# Reading a nanobody's interface with PqqD

The surface this nanobody covers is a patch of helices and adjoining loops on coenzyme PQQ synthesis protein D (PqqD) from Clostridia. It mixes hydrophobic side chains with polar and charged ones. None of these binders has been made or assayed, so every structure and binding outcome is a computed prediction.

Target sequence: MKYTILPGIVRTEVCGETMLVACGSARGKAPYARMLNETAAFLWKQLELGRDEAAIIAALTEEYGIDEQTARAAYSSFAQKLKESGYLLEE

Starting nanobody: QVQLAESGGGLVQPGGSLRLSCSASGGTSYGFLMGWYRQAPGKQRELVASIFEVLGDLTNYADSVKGRFTISRDNVEKRVYLEMNNLKPEDTAVYYCNAIGRGEQYWGQGTQVTVSS

Backbone model:
């Protein structure tokens, strides 16, 4: 699976916390703001950098010291939930 | 520095239930990935269950405990629980709490669970 960020999604910081907000026409697909915890924000930053699935999984294993299977499950769940909420496009 | 303390172990008959609790203290970010491992005499430590918080909880279980054990966490109390139902003699082991935070891994000292008639 490969995902890209819906054009018009902005990552911002509100009161020290990370939030995703859709601007312009993107609000039709992602109408609600979403708060991200530290790990979700880390994964979102990988997507902003244009990294593919393999690179993102490797970044998780390296940064958090977890095995590949755990990292893959975490990324897949994260990506599916954001796709269902309108933030990601599946290619 | 994170410190983990397990509780809730003990002796139980086959088919019985126990609830393990792991409390974390001493750190500001004690772990996004927490879990329970167990080690029976003469065997290697094995993963029992883990809980990974990203956009909600992602749980993972060893095949041998699926449907019988449930992992959960309470972020307010900074605790992780393992509900163990329908216990079998092969579940007898020392159970260890594990937490992984930014580049570091922490272990508790373990709590004994013994399933015997």
């Amino acid at each position: 699976m490969k995902y890209t960020i819906l054009p018009g999604i902005v990552r911002t910081e509100v009161c020290g916390e990370t939030m995703l907000v859709a601007c312009g026409s993107a609000r039709g697909k992602a109408p609600y703001a979403r708060m991200l915890n530290e790990t979700a924000a880390f994964l979102w930053k990988q997507l902003e950098l244009g990294r593919d699935e393999a690179a993102i999984i490797a970044a998780l294993t390296e940064e958090y010291g977890i095995d590949e299977q755990t990292a893959r499950a975490a990324y897949s769940s994260f990506a599916q939930k954001l796709k269902e909420s309108g933030y990601l496009l599946e290619e | 520095q994170v410190q983990l303390a397990e509780s809730g172990g003990g002796l139980v008959q086959p088919g019985g239930s126990l609830r393990l609790s792991c409390s974390a203290s001493g750190g500001t970010s004690y772990g996004f990935l927490m879990g329970w491992y167990r080690q029976a005499p003469g065997k290697q430590r094995e993963l029992v269950a883990s809980i990974f918080e990203v956009l909600g909880d992602l749980t993972n279980y060893a095949d041998s405990v699926k449907g019988r054990f449930t992992i959960s966490r309470d972020n307010v109390e900074k605790r992780v629980y393992l509900e163990m139902n329908n216990l079998k003699p092969e579940d007898t082991a020392v159970y260890y709490c594990n937490a992984i935070g930014r580049g570091e891994q922490y272990w508790g000292q373990g709590t004994q669970v013994t399933v015997s008639s």

Numbering runs sequentially along each chain rather than by an antibody scheme. At the start, the binder's CDR2 loop reaches target Asn37, Thr39, Ala40 and the helical stretch from Thr70 to Leu82, while CDR1 and CDR3 lie around target Glu38, Glu63, Tyr64 and Ile66. Every mutation is in the binder and is judged against the parent sequence, the best design up to that point.

## Trial 1

Frankly, is p.Gly56Glu/p.Leu58Val bad news for predicted binding? No, it is neutral news, and the parent sequence stays.

In CDR2, Gly56 only grazes target Lys81, whereas Glu56 hydrogen-bonds to target Ser77. Val58 rests on target Ala73 and Ala74, as leucine does. The new bond may be offset by losses: binder Glu53 gives up its backbone hydrogen bond to target Asn37, and binder Arg102 leaves target Tyr64.

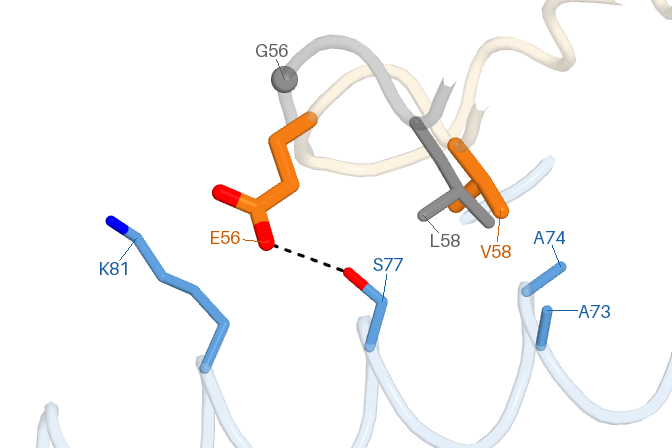
Close-up of p.Gly56Glu/p.Leu58Val with target Ala73, Ala74, Ser77 and Lys81, showing old side chains in gray, new ones in orange and target residues in blue. These views use one predicted model apiece and draw its polar contacts as dashes; a bond that most other predictions lack is treated as absent in the text.

## Trial 2

Is p.Phe32Ser/p.Leu58Phe predicted to be affinity-enhancing, affinity-reducing or affinity-neutral? Affinity-neutral, so it is not kept.

CDR1 position 32 trades aromatic packing on target Tyr64 for a hydrogen bond to target Thr39, and binder Ile100 picks up the Tyr64 contact. Phe58 keeps target Ala73 but loses Ala74, and binder Phe52 leaves target Thr70. The exchanges seem to balance.

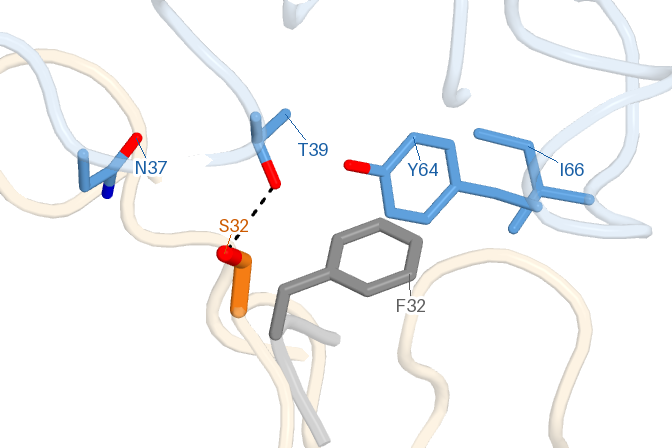
Close-up of p.Phe32Ser with target Asn37, Thr39, Tyr64 and Ile66.

## Trial 3

Which is expected to bind more tightly, the p.Phe52Leu/p.Val54Trp variant or the parent sequence? The parent sequence, which stays.

In the parent, Phe52 spans target Thr39, Ile66, Thr70 and Ala74. Val54 nestles against target Thr39, Ala40 and Phe78, its backbone bonded to target Asn37. The variant cannot be placed reliably. Tryptophan may be too bulky for valine's niche, though Leu52 could also contribute.

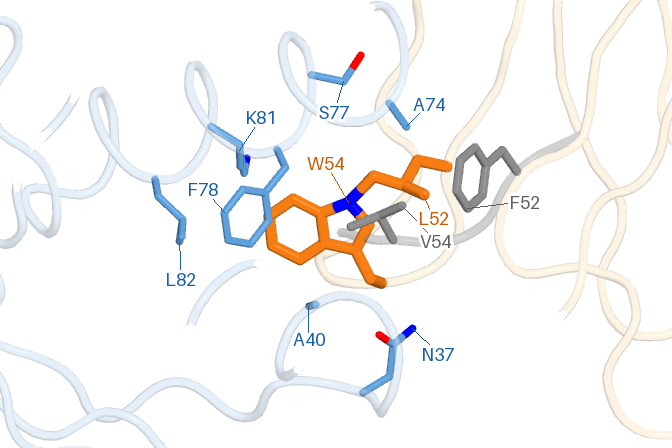
Close-up of p.Phe52Leu/p.Val54Trp with target Asn37, Ala40, Ala74 and Phe78.

## Trial 4

Is p.Phe52Ile/p.Leu58Val a gain, a loss or neutral for modelled binding? A gain, and it becomes the parent sequence.

Ile52 retains only target Ala74 from phenylalanine's wider footprint, and Val58 shifts from target Ala73 and Ala74 to Ala73 and Ser77. Binder Ser50 gains a hydrogen bond to target Thr70, and binder Asn60 meets target Gln69. Smaller side chains may let this strand settle against the helix. Val58 also appears in the neutral trial 1, which hints at a role for Ile52 without isolating it.

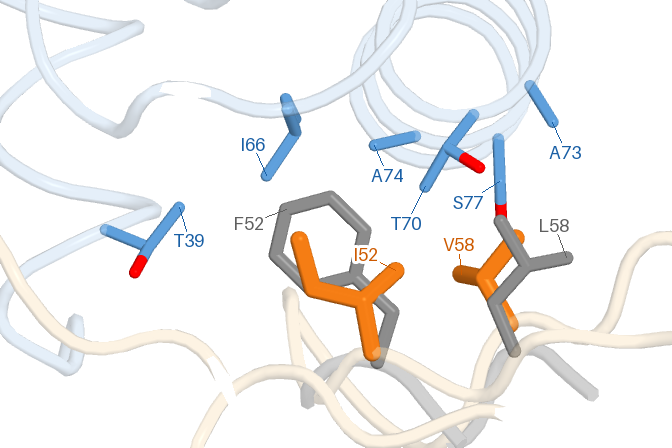
Close-up of p.Phe52Ile/p.Leu58Val with target Thr70, Ala73, Ala74 and Ser77.

## Trial 5

Would p.Tyr30Lys/p.Phe32His/p.Ile52Met/p.Gly103Arg change predicted binding? Essentially no, and the parent sequence stands.

Position 30 has no lasting contact either way, and His32 loses phenylalanine's faint touch on target Thr39. Met52 reaches target Thr39 and Tyr64 instead of Ala74. In CDR3, Arg103 forms a salt bridge and a backbone hydrogen bond with target Glu63, which glycine only brushes. These gains may be cancelled as binder Ser50 loses target Thr70 and binder Val54 loses target Thr39.

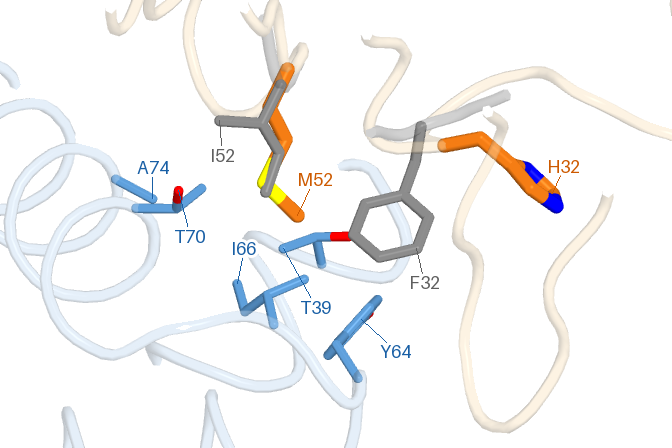
Close-up of p.Phe32His/p.Ile52Met with target Thr39, Tyr64 and Ala74.

## Trial 6

Does p.Phe32Tyr/p.Arg102Tyr improve computed binding? No, it is roughly neutral and is set aside.

Tyr102 lies against target Glu38 but gives up arginine's salt bridges to target Glu38 and Glu63 and its packing on Glu63 and Tyr64. Tyr32, with its added hydroxyl, hydrogen-bonds to and leans on target Glu38, possibly making up the difference.

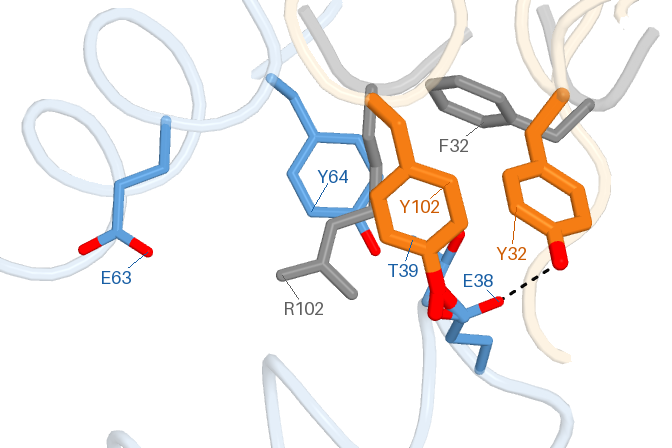
Close-up of p.Phe32Tyr/p.Arg102Tyr with target Glu38, Glu63 and Tyr64.

## Trial 7

Is p.Val54Glu/p.Leu55Glu bad news for predicted binding? Yes, it suffers badly, and the parent sequence remains.

Binder Val54 and Leu55 together cover target Thr39, Ala40, Phe78, Lys81 and Leu82. With glutamates there, no dependable binding mode emerges. Stripping water from charged groups to bury them against this largely hydrophobic patch is probably too costly, even beside a lysine.

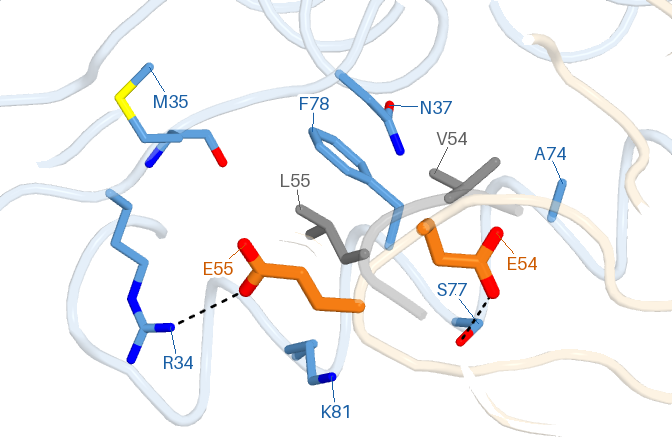
Close-up of p.Val54Glu/p.Leu55Glu with target Arg34, Asn37, Phe78 and Lys81.

## Trial 8

Should p.Leu33Ala/p.Leu55Ile/p.Gly103Tyr/p.Gln105Asn be classed as enhancing, reducing or neutral for predicted affinity? Enhancing, and all four mutations are carried forward.

Ile55 keeps leucine's contacts with target Phe78, Lys81 and Leu82, including the backbone hydrogen bond to Lys81, and swaps Ala40 for Arg34. Binder Val54 regains its backbone bond to target Asn37 and adds target Ala74. Ala33 largely withdraws from target Ile66, while Tyr103 and Asn105 make no stable contact. A better-seated CDR2 tip is plausible, but no single mutation can be credited.

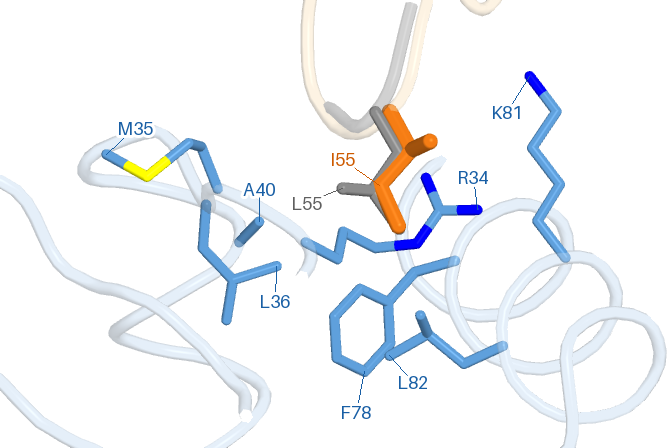
Close-up of p.Leu55Ile with target Arg34, Phe78, Lys81 and Leu82.

## Trial 9

Between the p.Glu53Tyr/p.Val54Ile/p.Thr59Val/p.Arg102Ile variant and the parent sequence, which is modelled as the tighter binder? The parent sequence, by far, so it stays.

The variant's position on the target is unresolved. In the parent, the backbones of Glu53 and Val54 bond to target Asn37, Thr59 skims target Ala73, and Arg102 pairs with target Glu38 and Glu63. Isoleucine cannot form those salt bridges, and extra bulk at 53 and 54 may displace the loop.

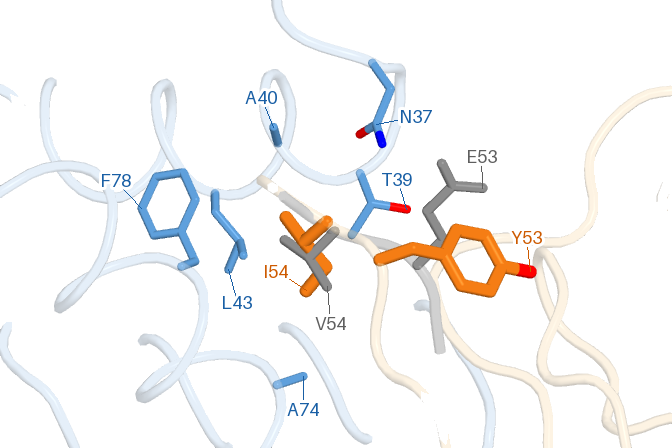
Close-up of p.Glu53Tyr/p.Val54Ile with target Asn37, Thr39, Ala40 and Phe78.

## Trial 10

For predicted binding, does p.Phe32Gln/p.Val54Gly count as a gain, a loss or neutral? A large loss, and it is discarded.

No trustworthy complex results. Gln32 removes the ring resting on target Tyr64, though position 32 accepts polar residues in trials 2 and 5. Suspicion therefore falls on Gly54, which has no side chain to fill the space among target Thr39, Ala40, Ala74 and Phe78.

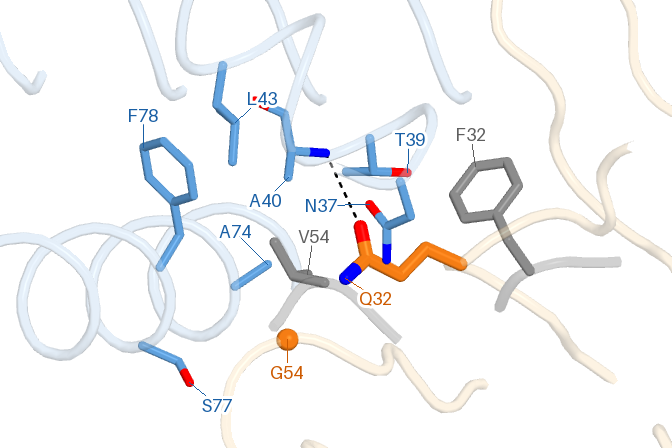
Close-up of p.Phe32Gln/p.Val54Gly with target Thr39, Ala40, Ala74 and Phe78.

## Trial 11

Would p.Val54Thr/p.Ile55Gln be expected to bind any differently from the parent sequence? Yes, much more weakly, so it is dropped.

Threonine has valine's shape but replaces a methyl with a hydroxyl. Glutamine brings an amide to where Ile55 meets target Phe78 and Leu82. The variant finds no convincing fit, suggesting that even uncharged polar groups suit this patch poorly.

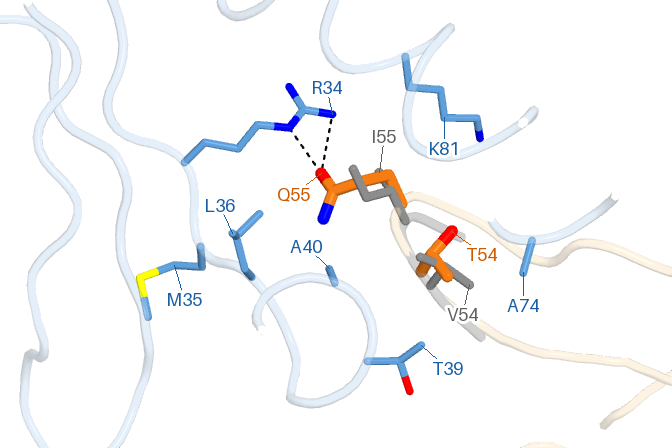
Close-up of p.Val54Thr/p.Ile55Gln with target Arg34, Thr39, Ala40 and Lys81.

## Trial 12

Does p.Gly31Leu/p.Asp57Glu improve predicted binding? Yes, and it becomes the parent sequence.

Neither CDR1 position 31 nor CDR2 position 57 holds a persistent target contact, before or after. Binder Phe32 gains packing on target Glu38, while binder Arg102 loses its salt bridge to target Glu63. These contacts do not readily explain the improvement.

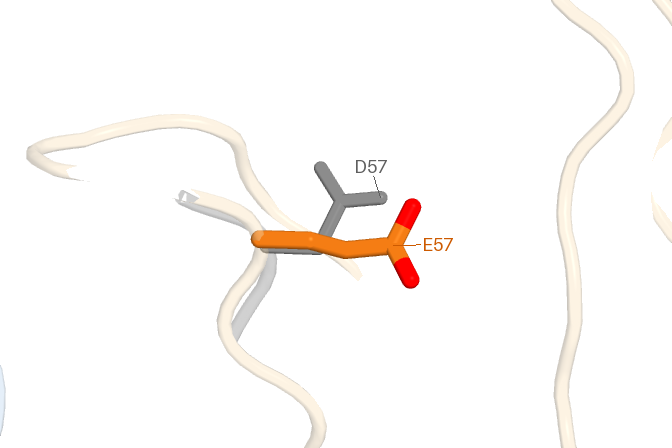
Close-up of p.Asp57Glu, with no target residue near enough to be drawn.

## Trial 13

Does p.Ser50Gly/p.Ile52Val/p.Val54Ile/p.Gly56Thr spell trouble for modelled binding? Yes, serious trouble, and the parent sequence holds.

The variant has no reliable placement. Gly50 lacks serine's hydroxyl for bonding to target Thr70, Val52 shortens the side chain lying on target Thr70 and Ala74, and Thr56 adds bulk near target Lys81. Ile54 recurs from trial 9, so even slight enlargement there may crowd the site, though the causes cannot be separated.

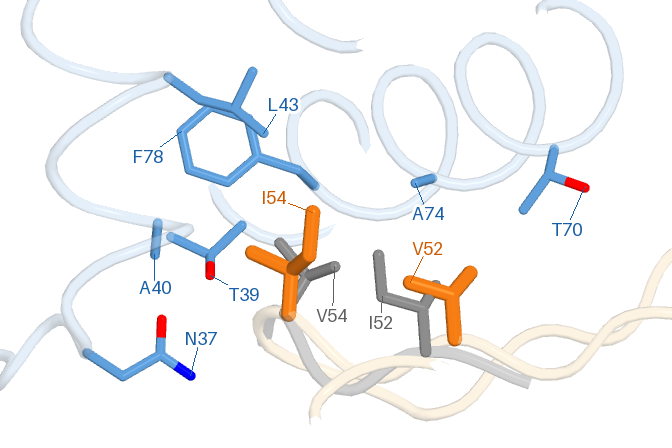
Close-up of p.Ile52Val/p.Val54Ile with target Thr39, Thr70, Ala74 and Phe78.

## Trial 14

Is p.Arg102Asn/p.Asn105Lys expected to raise affinity, lower it or leave it alone? To lower it, so it is not adopted.

Asn102 loses arginine's salt bridge to target Glu38 and finds no replacement. Lys105, where asparagine only skims the surface, lies against target Gly65 and hydrogen-bonds to its backbone. Binder Phe32 also leaves target Glu38, and binder Tyr61 loses its backbone bond to target Gln69. Unlike in trial 6, nothing takes over at Glu38, which may account for the decline.

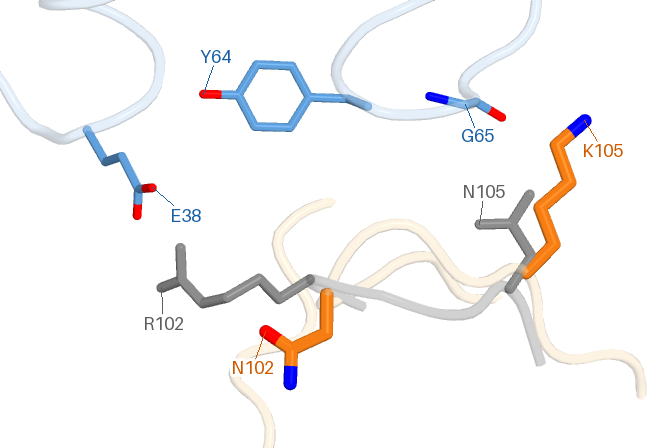
Close-up of p.Arg102Asn/p.Asn105Lys with target Glu38, Tyr64 and Gly65.

## Trial 15

Which has the stronger computed binding, the p.Ile52Tyr/p.Glu53Tyr variant or the parent sequence? The parent sequence, by a wide margin, and it is retained.

The model cannot settle on a complex. Large rings replace Ile52, which sits on target Thr70 and Ala74, and Glu53, whose backbone bonds to target Asn37. The starting design accommodates phenylalanine at 52, so ring size there is an incomplete explanation. Tyr53, shared with trial 9, may disturb the loop.

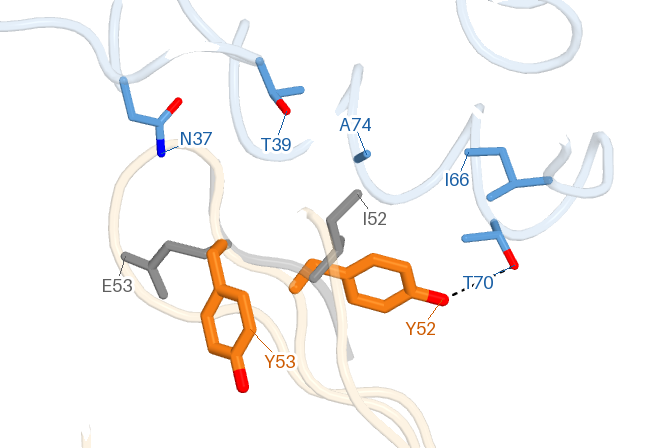
Close-up of p.Ile52Tyr/p.Glu53Tyr with target Asn37, Thr70 and Ala74.

## Trial 16

Gain, loss or neutral: what is predicted for binding with p.Phe32Tyr/p.Ser50Asn/p.Ile55Ser/p.Gly56His? A large loss, leaving the parent sequence in place.

Tyr32 adds a hydrogen bond to target Glu38, Asn50 preserves the one to target Thr70, and His56 bonds to target Ser77 and rests on Lys81. Ser55, however, abandons target Arg34, Phe78, Lys81 and Leu82 to bond with Asn37, while binder Val54 loses target Asn37 and Ala40. New hydrogen bonds apparently cannot replace that hydrophobic packing.

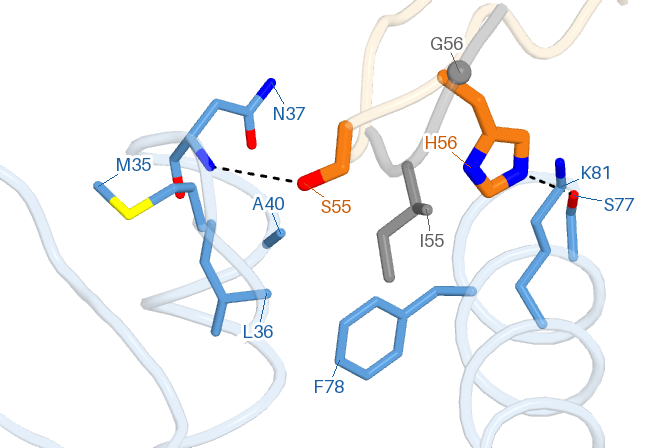
Close-up of p.Ile55Ser/p.Gly56His with target Asn37, Ser77, Phe78 and Lys81.

## Trial 17

Would p.Ile52Ala/p.Asn105Asp alter modelled binding? Yes, it weakens sharply, and the parent sequence is unchanged.

No credible arrangement is found. Alanine is probably too short to replace Ile52 against target Thr70 and Ala74. Asp105 also introduces negative charge where asparagine brushes target Tyr64 and Gly65, next to acidic Glu63, so either mutation could matter.

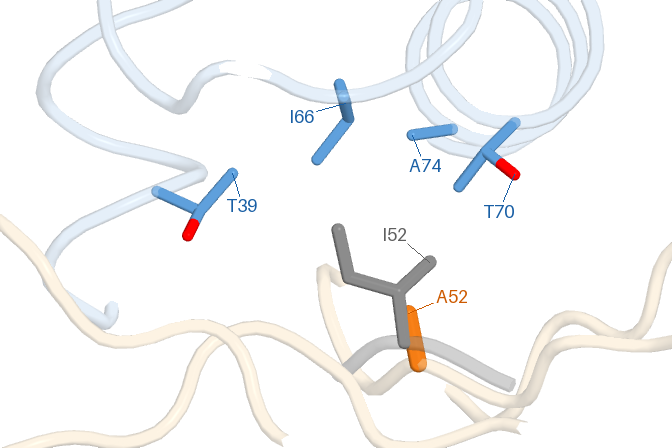
Close-up of p.Ile52Ala with target Thr39, Ile66, Thr70 and Ala74.

## Trial 18

Does p.Glu53Thr/p.Ile100Leu improve expected binding? No, it makes it far worse and is rejected.

Thr53 loses the backbone hydrogen bond to target Asn37, and Leu100 only grazes target Ile66, where isoleucine packs. Binder Ser50 loses its bond to target Thr70, Leu47 leaves target Gln69, and Phe32 moves from target Glu38 to Ile66. Binder Tyr30 and Ile55 gain target Asn37 and Ala40, respectively. The spread of changes suggests the whole binder shifts to a poorer position.

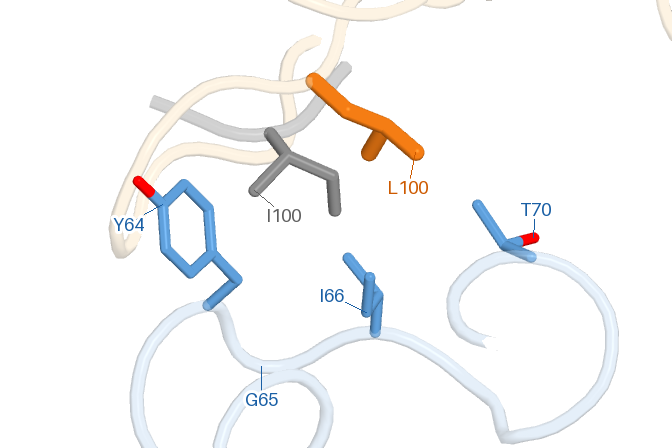
Close-up of p.Ile100Leu with target Tyr64, Gly65, Ile66 and Thr70.

## Trial 19

Is p.Val54Glu/p.Ile100Asn bad news for computed binding? Yes, very bad news, and the parent sequence stays.

Glu54 keeps target Asn37 and Phe78 and adds a hydrogen bond to Ser77 and a salt bridge to Lys81, but loses valine's packing on Thr39, Ala40 and Ala74. Polar Asn100 still lies on hydrophobic target Ile66. Binder Glu53 loses its bond to target Asn37, while binder Phe32, Asn60 and Arg102 gain contacts with target Thr39, Gln69 and Glu63, respectively. The added interactions seem unable to repay the lost nonpolar fit.

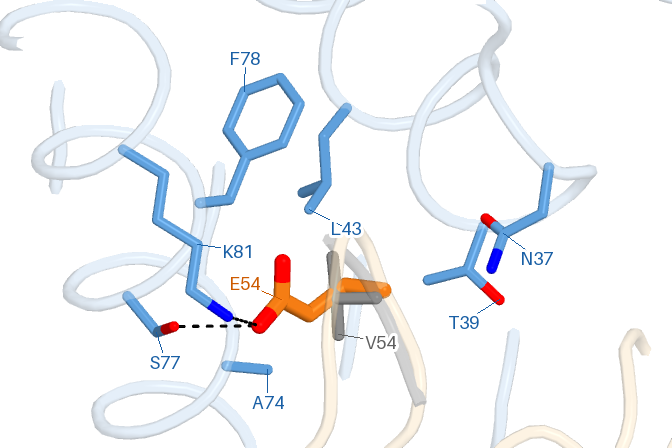
Close-up of p.Val54Glu with target Asn37, Ser77, Phe78 and Lys81.

## What this target asks of a binder

The best design comes from trial 12 and includes the mutations from trials 4 and 8. Its interface is modelled with confidence, and its predicted binding is far better than the starting nanobody's.

Final nanobody: QVQLAESGGGLVQPGGSLRLSCSASGGTSYLFAMGWYRQAPGKQRELVASIIEVIGEVTNYADSVKGRFTISRDNVEKRVYLEMNNLKPEDTAVYYCNAIGRYENYWGQGTQVTVSS

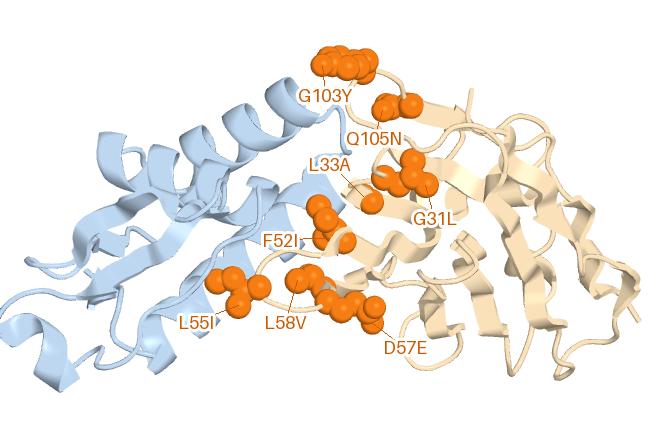
The whole final complex, with the target in pale blue, the binder in pale orange and side chains that differ from the start as orange spheres.

The predictions favor a compact, hydrophobic CDR2 tip. Binder Val54 fits among target Thr39, Ala40, Ala74 and Phe78, and Ile55 covers target Arg34, Phe78, Lys81 and Leu82. Backbone hydrogen bonds link binder Glu53 and Val54 to target Asn37, and binder Ile55 to target Lys81. Along the target helix bearing Thr70, Ala73 and Ser77, they favor medium-sized nonpolar residues, binder Ile52 and Val58, beside the hydrogen-bonding Ser50.

Around this core, the favored design keeps binder Ile100 on target Ile66 and engages target Glu38 through binder Arg102 and Phe32, although position 32 tolerates variety. Binder framework residues Leu47, Asn60 and Tyr61 meet target Gln69, and binder Tyr37 hydrogen-bonds to target Asp67.

The predictions disfavor replacing binder Val54 or Glu53, making position 55 polar, shrinking position 52 below isoleucine and leaving target Glu38 unpartnered. Each warning rests on combined mutations, but together they suggest preserving the close hydrophobic fit before adding hydrogen bonds or salt bridges.